The target is a bacterial DUF3387 domain-containing protein. Its binding site is largely helical, with methionine, leucine and isoleucine side chains lying among polar and charged ones.

Target sequence: MAKKGKTDPTPTEAQVEQYEMLYPILTNLLVETKELSKKKPDNPLNKLKVQMVNKILLQVKDVLANDPALQFLDMLDDETLPSNSDAVFIIAQYEAAMEQFRSKHYYQDKNTYKMRWHTK

The binder is a nanobody that starts as: QVQLVESGGRLVQTGGSLRLSCAASGDTSGVRNQGWFRQAPGKEREFVAAIVVVLGITYYADSVAGRFTISRDNAKNTVALQMNSLKPEDTAIYYCAASFSVFFDHGYHYWGQGTQVTVSS

The two are predicted to dock like this:
């Protein structure tokens, strides 16, 4: 019996550390992919770039391993190679999931007014 | 302003091993990737290997995958390329490179002066 009802648990300190390292890289990846798409949206993203993107996306999936959004996060297809615009669409979903993850577990301490992560 | 200094290139026999090193200095705070390109006589410069500075993710050209290993010492700001099972077609000038782009094969690079690797049969 596999009871699928586990709630979205509070992240560990290790997950938060990985999140903080990954988030700016993911944001930059999206910006750079948008630049490619702006000029040539239908051109395929080359195989080396697909490999680079997918390795970063796998790290994001590790951070989000227990998050419900994970089931909707796709990898880029390394056989048929996505267009630049398709890559933007996929990568943007990861950035949105990471922002939602932060909003669920990141809060302002009402005594110090500093932003903090809920961690276990 | 990133300065890169390579070392370790030399003559080796087929099947041998060699370790290249690259020290980075200057304002490295924005560097996203470090790695290696190579250029054989009469050919275009080609990608060899890269490592994402913060994440430690590694990438290899198909021609060197399984034989070469890139690593980085974050404290010393140095990158190494361990080259095993060397073949004559690995003969080239190897250039250390640093990039502010997440796509190491794209955008502007800072380059070292190169170090010659020669693999004899």
């Amino acid at each position: 019996m596999a009871k699928k009802g586990k709630t979205d648990p509070t992240p560990t300190e290790a997950q938060v550390e990985q999140y903080e390292m990954l988030y700016p890289i993911l944001t930059n990846l999206l910006v750079e992919t948008k630049e490619l798409s702006k000029k040539k949206p239908d051109n395929p993203l080359n195989k080396l770039k697909v490999q680079m993107v997918n390795k970063i996306l796998l790290q994001v999936k590790d951070v989000l391993a227990n998050d419900p959004a994970l089931q909707f996060l796709d990898m880029l297809d390394d056989e048929t190679l996505p267009s630049n615009s398709d890559a933007v669409f996929i990568i943007a979903q990861y950035e949105a999931a990471m922002e939602q993850f932060r909003s669920k577990h990141y809060y302002q301490d009402k005594n110090t007014y500093k932003m903090r992560w809920h961690t276990k | 302003q990133v300065q890169l200094v390579e070392s370790g290139g030399r003559l080796v026999q087929t099947g041998g091993s060699l370790r290249l090193s690259c020290a980075a200095s200057g304002d490295t705070s924005g560097v996203r990737n470090q790695g290696w390109f190579r250029q054989a006589p009469g050919k275009e410069r080609e990608f060899v290997a890269a490592i994402v500075v913060v994440l430690g993710i590694t990438y290899y050209a198909d021609s060197v995958a399984g034989r070469f290993t890139i690593s980085r010492d974050n404290a010393k700001n140095t990158v190494a390329l361990q080259m095993n099972s060397l073949k004559p077609e690995d003969t080239a000038i190897y250039y250390c490179a640093a990039s502010f782009s997440v796509f190491f094969d794209h955008g502007y690079h800072y380059w070292g002066q190169g170090t010659q690797v020669t693999v004899s049969s």

All structures and outcomes here are computed predictions, with no assay behind them. Residues are numbered sequentially along each chain, not by an antibody scheme. Each mutant is made from the template, the best binder design so far.

## Mutant 1: L55R and F100L

Binder L55, in CDR2, rests against target M21, L22 and I25, while F100, in CDR3, grazes target E32. Modelling suggests that L55R with F100L greatly hinders recognition. No reliable pose emerges, perhaps because a charge suits this nonpolar patch poorly.

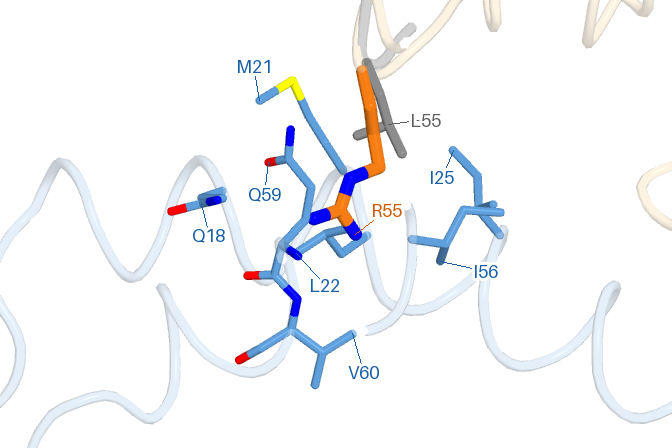
L55R near target M21, L22 and I25, with the old side chain gray, the new one orange and target residues blue. Here and below, any dashes link polar atoms that lie close in one sampled model; the text goes by what most predictions agree on, which may be fewer bonds.

## Mutant 2: L55F and F100L

The same leucine becomes phenylalanine, again alongside F100L. Once these mutations are introduced, the predicted interaction weakens sharply. The binder cannot be placed with confidence. The ring may be too bulky, although F100L could underlie both results.

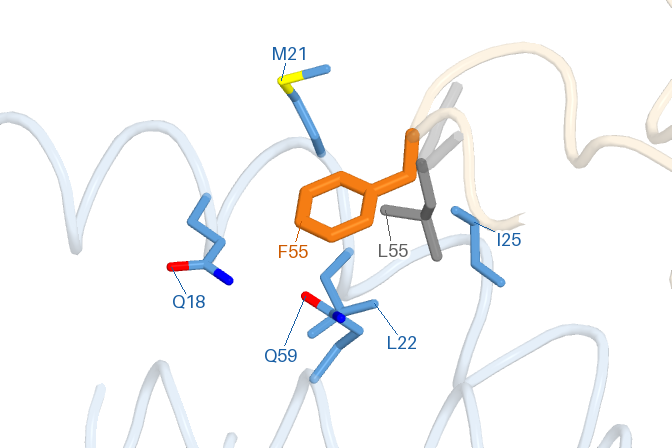
L55F beside target M21, L22 and I25.

## Mutant 3: L55I and T58P

L55I accompanies proline at binder T58, which makes a backbone hydrogen bond to target K55. Relative to the template, the pair makes a poorer predicted binder. Its pose is uncertain; proline, lacking an amide hydrogen, may disturb the backbone pairing, or isoleucine may fit badly.

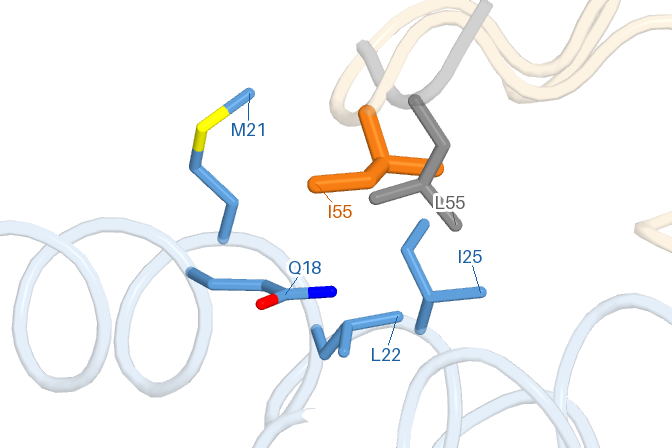
L55I beside target M21, L22 and I25.

## Mutant 4: S101A and H106A

Alanines replace two CDR3 residues: S101, hydrogen-bonded to target E32, and H106, which lies against target K49. Predicted binding improves, and this mutant becomes the template. Binder A101 only brushes target E32 and A106 has no stable contact, but binder F103 gains a backbone hydrogen bond to that glutamate. Smaller side chains may let the loop settle better.

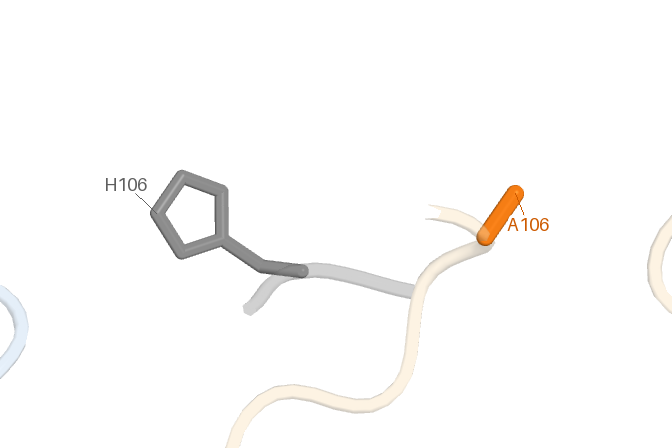
H106A, with no target residue close enough to be drawn.

## Mutant 5: R32S and F103Y

Binder R32, in CDR1, skims target I25 and N28, while binder F103 nestles among target L29, E32, L36, K49 and V53. In a word, the prediction for R32S with F103Y is worse. The serine makes no lasting contact, and the tyrosine hydrogen-bonds to target T33. That bond may not repay the cost of stripping water from the hydroxyl.

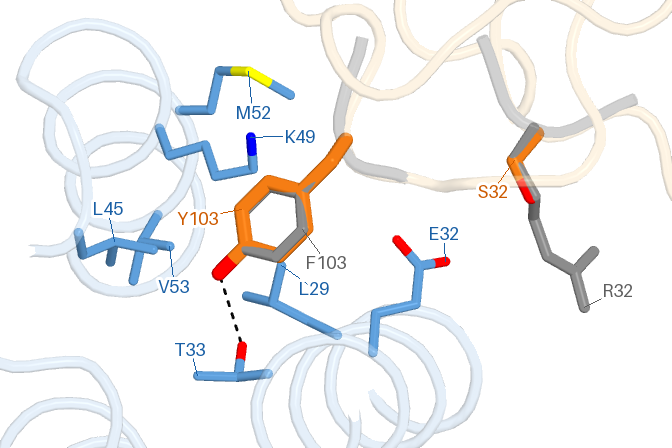
F103Y and R32S, with target L29, E32, T33 and K49.

## Mutant 6: F103D and D105E

Aspartate replaces the ring of binder F103, and glutamate lengthens binder D105, the salt-bridge partner of target K49. Their expected effect on binding is to weaken it severely. No dependable pose results, plausibly because a small acid cannot fill a largely hydrophobic pocket.

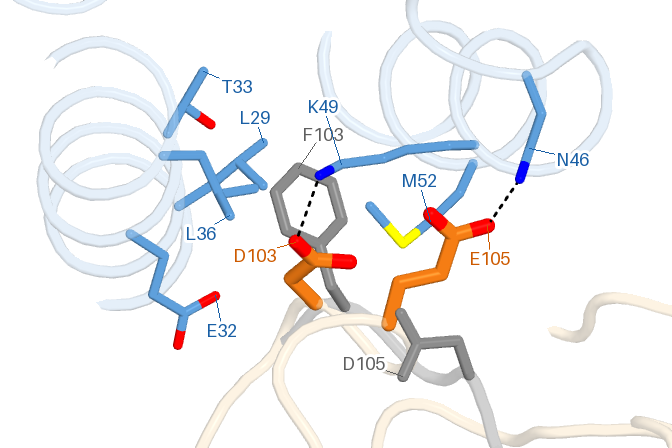
F103D and D105E, with target L29, E32 and K49.

## Mutant 7: Y59K and F103Y

Binder Y59, in CDR2, lies against target M52 and K55 and hydrogen-bonds to the methionine's backbone. Modelling suggests that Y59K with F103Y strongly hinders recognition. The pose is unresolved. Because F103Y fares less badly in mutant 5, repulsion between the new lysine and target K55 is a reasonable suspect.

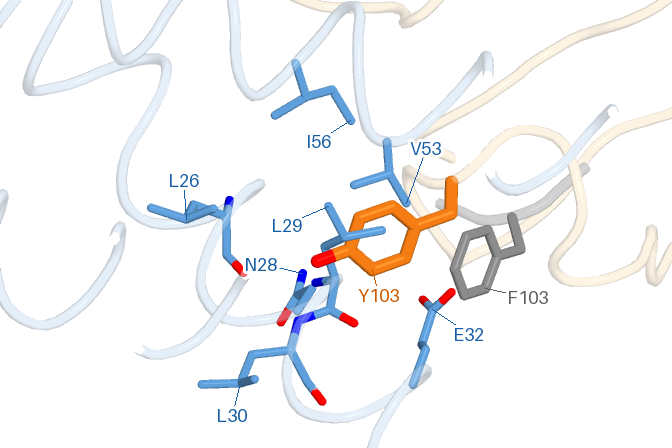
F103Y overlaid on the template's pose, with target L29, E32 and V53.

## Mutant 8: A101V and F103Y

F103Y now accompanies valine at binder A101, which scarcely reaches target E32. With both in place, the computed interaction weakens. Valine presses on target E32, tyrosine again bonds to target T33, and binder F104 and D105 gain contacts. These additions do not explain the decline; a buried hydroxyl or a crowded loop might.

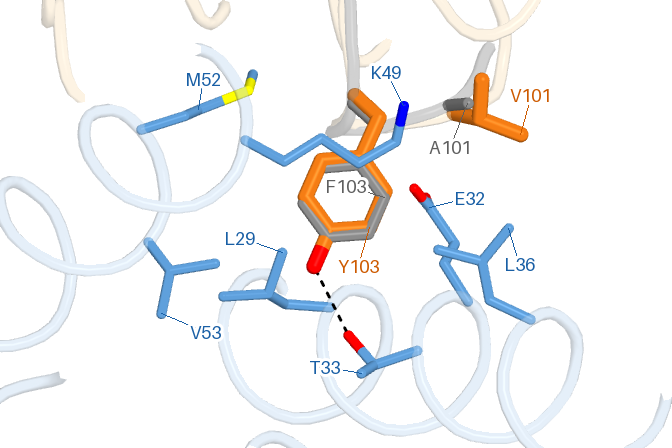
F103Y and A101V, with target L29, E32 and T33.

## Mutant 9: V54A and D105I

Binder V54 touches target M21, and binder D105 pairs with target K49. Compared with the template, V54A with D105I gives a far poorer predicted binder. No trustworthy pose is found. Isoleucine cannot keep the salt bridge, a possible cause, though the two mutations are not separated.

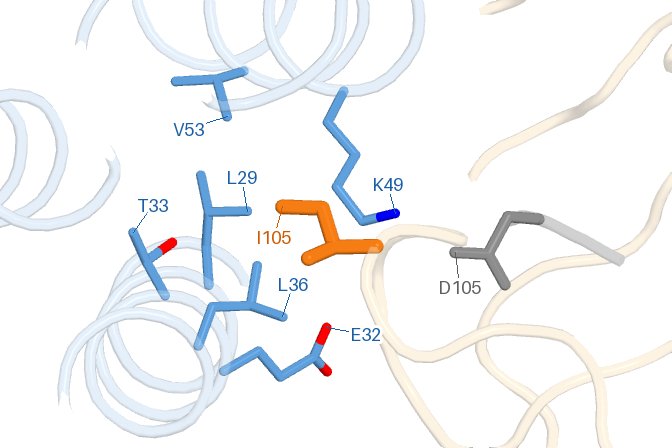
D105I overlaid on the template's pose, with target E32, L36 and K49.

## Mutant 10: Y59F and F103L

Y59F removes the hydroxyl that bonds to target M52, and F103L takes the ring out of its pocket. Modelled binding suffers. Binder F59 still lies along target Q51, M52 and K55, but binder L103 no longer reaches target L36 or V53. An underfilled pocket and the lost hydrogen bond may both contribute.

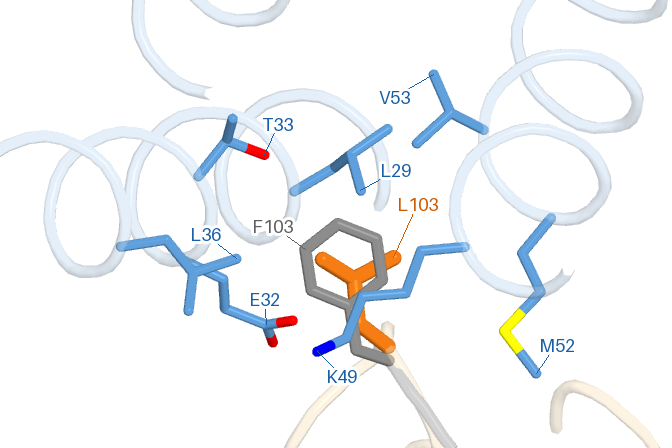
F103L among target L29, L36, K49 and V53.

## Mutant 11: V54I and Y59E

V54I enlarges the side chain touching target M21, while Y59E replaces the ring beside target M52 and K55. The predicted result, in short, is worse. Isoleucine keeps its contact, and glutamate forms a salt bridge with target K55 but leaves target M52. Other packing loosens too, so the charge pair seems a poor exchange for the ring.

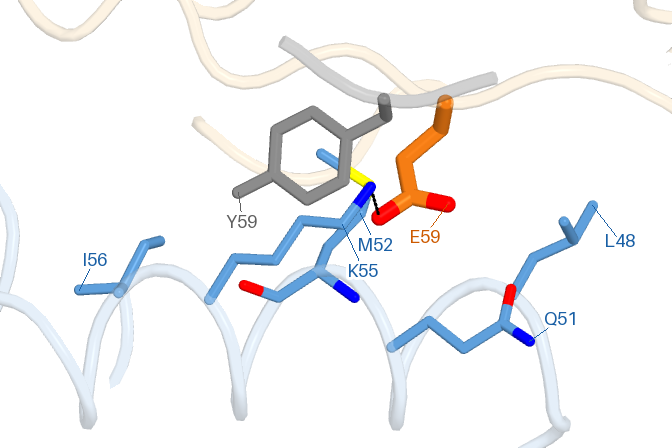
Y59E beside target Q51, M52 and K55.

## Mutant 12: R32K and V102L

Binder V102 sits against target I25 and L29, and binder R32 lightly touches target I25 and N28. What R32K and V102L do to predicted binding is strengthen it greatly, and both enter the template. Leucine adds contact with target N28 and keeps the backbone bond to target E32, while binder V52 now meets target M52. Since the lysine stays peripheral, fuller packing by leucine is the likelier explanation, though it is not tested alone.

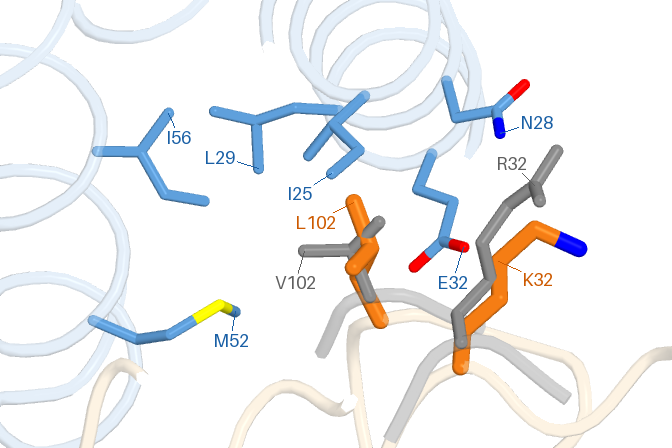
V102L and R32K, with target I25, N28 and L29.

## Mutant 13: A101K and F103D

Charges replace binder A101, at the edge of target E32, and the pocket-filling F103. Modelling suggests that the pair badly hinders recognition. Binder K101 forms a salt bridge with target E35, as does binder D103 with target K49, but the ring's hydrophobic contacts vanish. Ion pairs apparently cannot make up for them.

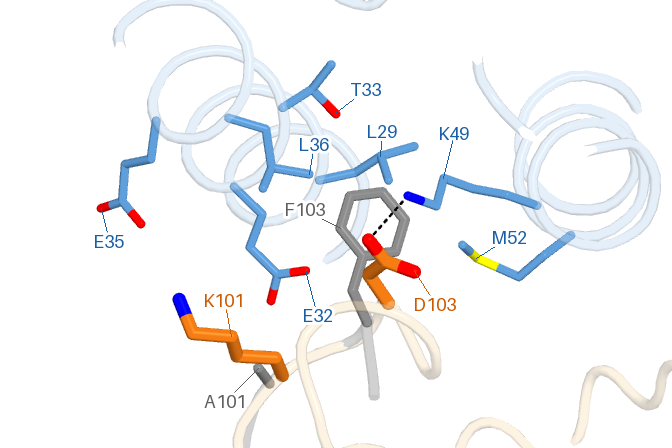
F103D and A101K, with target E32, E35 and K49.

## Mutant 14: Y59D and L102N

Binder Y59 now rests on target M52, and binder L102 on target I25, N28 and L29. Once Y59D and L102N are introduced, the predicted interaction weakens drastically. No convincing pose remains, probably because short polar side chains cover these surfaces poorly.

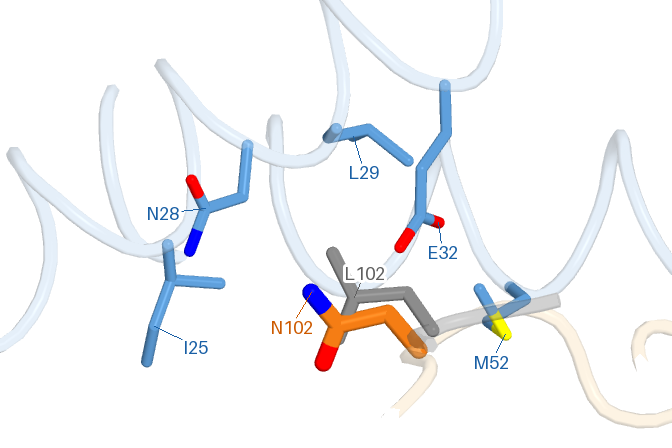
L102N beside target I25, N28 and L29.

## Mutant 15: Y59M and L102F

The same two binder positions take methionine and phenylalanine. Relative to the template, this mutant is expected to be a poorer binder. Yet methionine spreads over target L48, Q51, M52 and K55, and phenylalanine adds packing against target E32. Binder I57 loses touch with target Q59, hinting at an altered fit, but the contacts give no clear explanation.

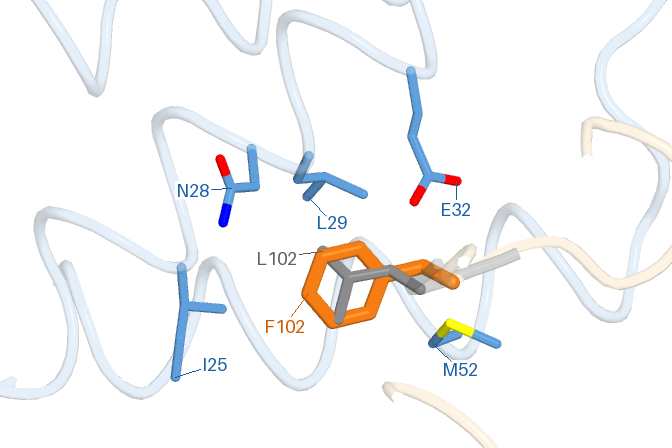
L102F beside target I25, N28, L29 and E32.

## Mutant 16: V54A and H109V

Binder V54 contacts target M21 and I25, whereas H109, in CDR3, has no regular target partner. With V54A and H109V, computed binding improves, and both are carried forward. Alanine only grazes the patch and valine makes no stable contact, but binder L55 now reaches target I56. Trimming its neighbour may give this leucine room, although H109V could act indirectly. The result also points toward D105I as the liability in mutant 9, albeit on a different template.

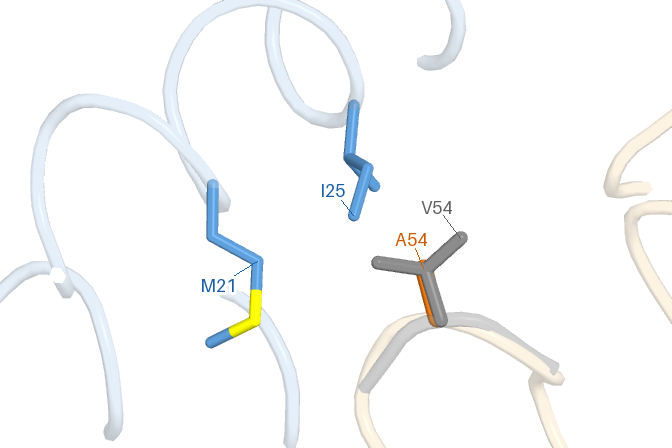
V54A beside target M21 and I25.

## Mutant 17: Y59E and F103Y

Binder Y59 lies against target Q51 and M52, and binder F103 fills its pocket between target L29 and V53. The computed verdict on Y59E with F103Y is far worse. Glutamate pairs with target K55 and tyrosine bonds to target T33, while binder V52, L55 and I57 each lose some packing. Polar gains again seem to come at the expense of nonpolar fit.

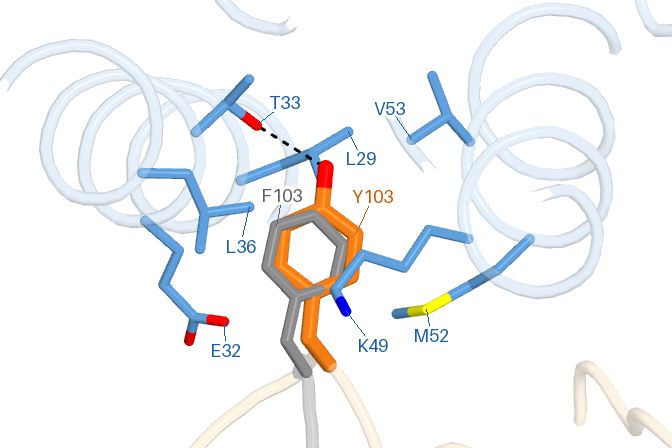
F103Y among target L29, T33, L36 and V53.

## The resulting design

The best design is mutant 16, which carries R32K, V54A, S101A, V102L, H106A and H109V. It is predicted to bind far better than the starting nanobody, through a confidently modelled interface.

Final sequence: QVQLVESGGRLVQTGGSLRLSCAASGDTSGVKNQGWFRQAPGKEREFVAAIVVALGITYYADSVAGRFTISRDNAKNTVALQMNSLKPEDTAIYYCAASFALFFDAGYVYWGQGTQVTVSS

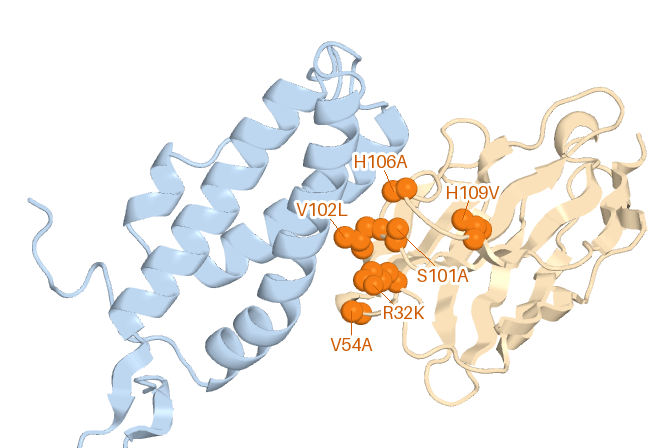
The whole final complex, with the target pale blue, the binder pale orange and side chains that differ from the start as orange spheres.

The predictions favor close hydrophobic packing held by backbone hydrogen bonds. In the binder's CDR3, that means leucine at 102 against target I25, N28 and L29, and phenylalanine at 103 in the adjoining pocket, both bonded through the backbone to target E32. They also favor a small residue at binder position 101 and aspartate at 105, facing target K49.

In CDR2, the favored design keeps L55 on the patch around target M21, with room left by alanine at 54, and Y59 across target Q51 and M52. Binder V52 and I57 add packing, and T58 a backbone bond. Framework F47, Y60 and D62 also meet the target, though their preferences are untested.

Because all mutations come in pairs, single-position rules remain inferences. Still, the predictions disfavor charges at binder positions 55, 59 and 103, tyrosine or leucine at 103, and asparagine or phenylalanine at 102. Above all, they argue against trading a well-fitted nonpolar contact for a new salt bridge or hydrogen bond.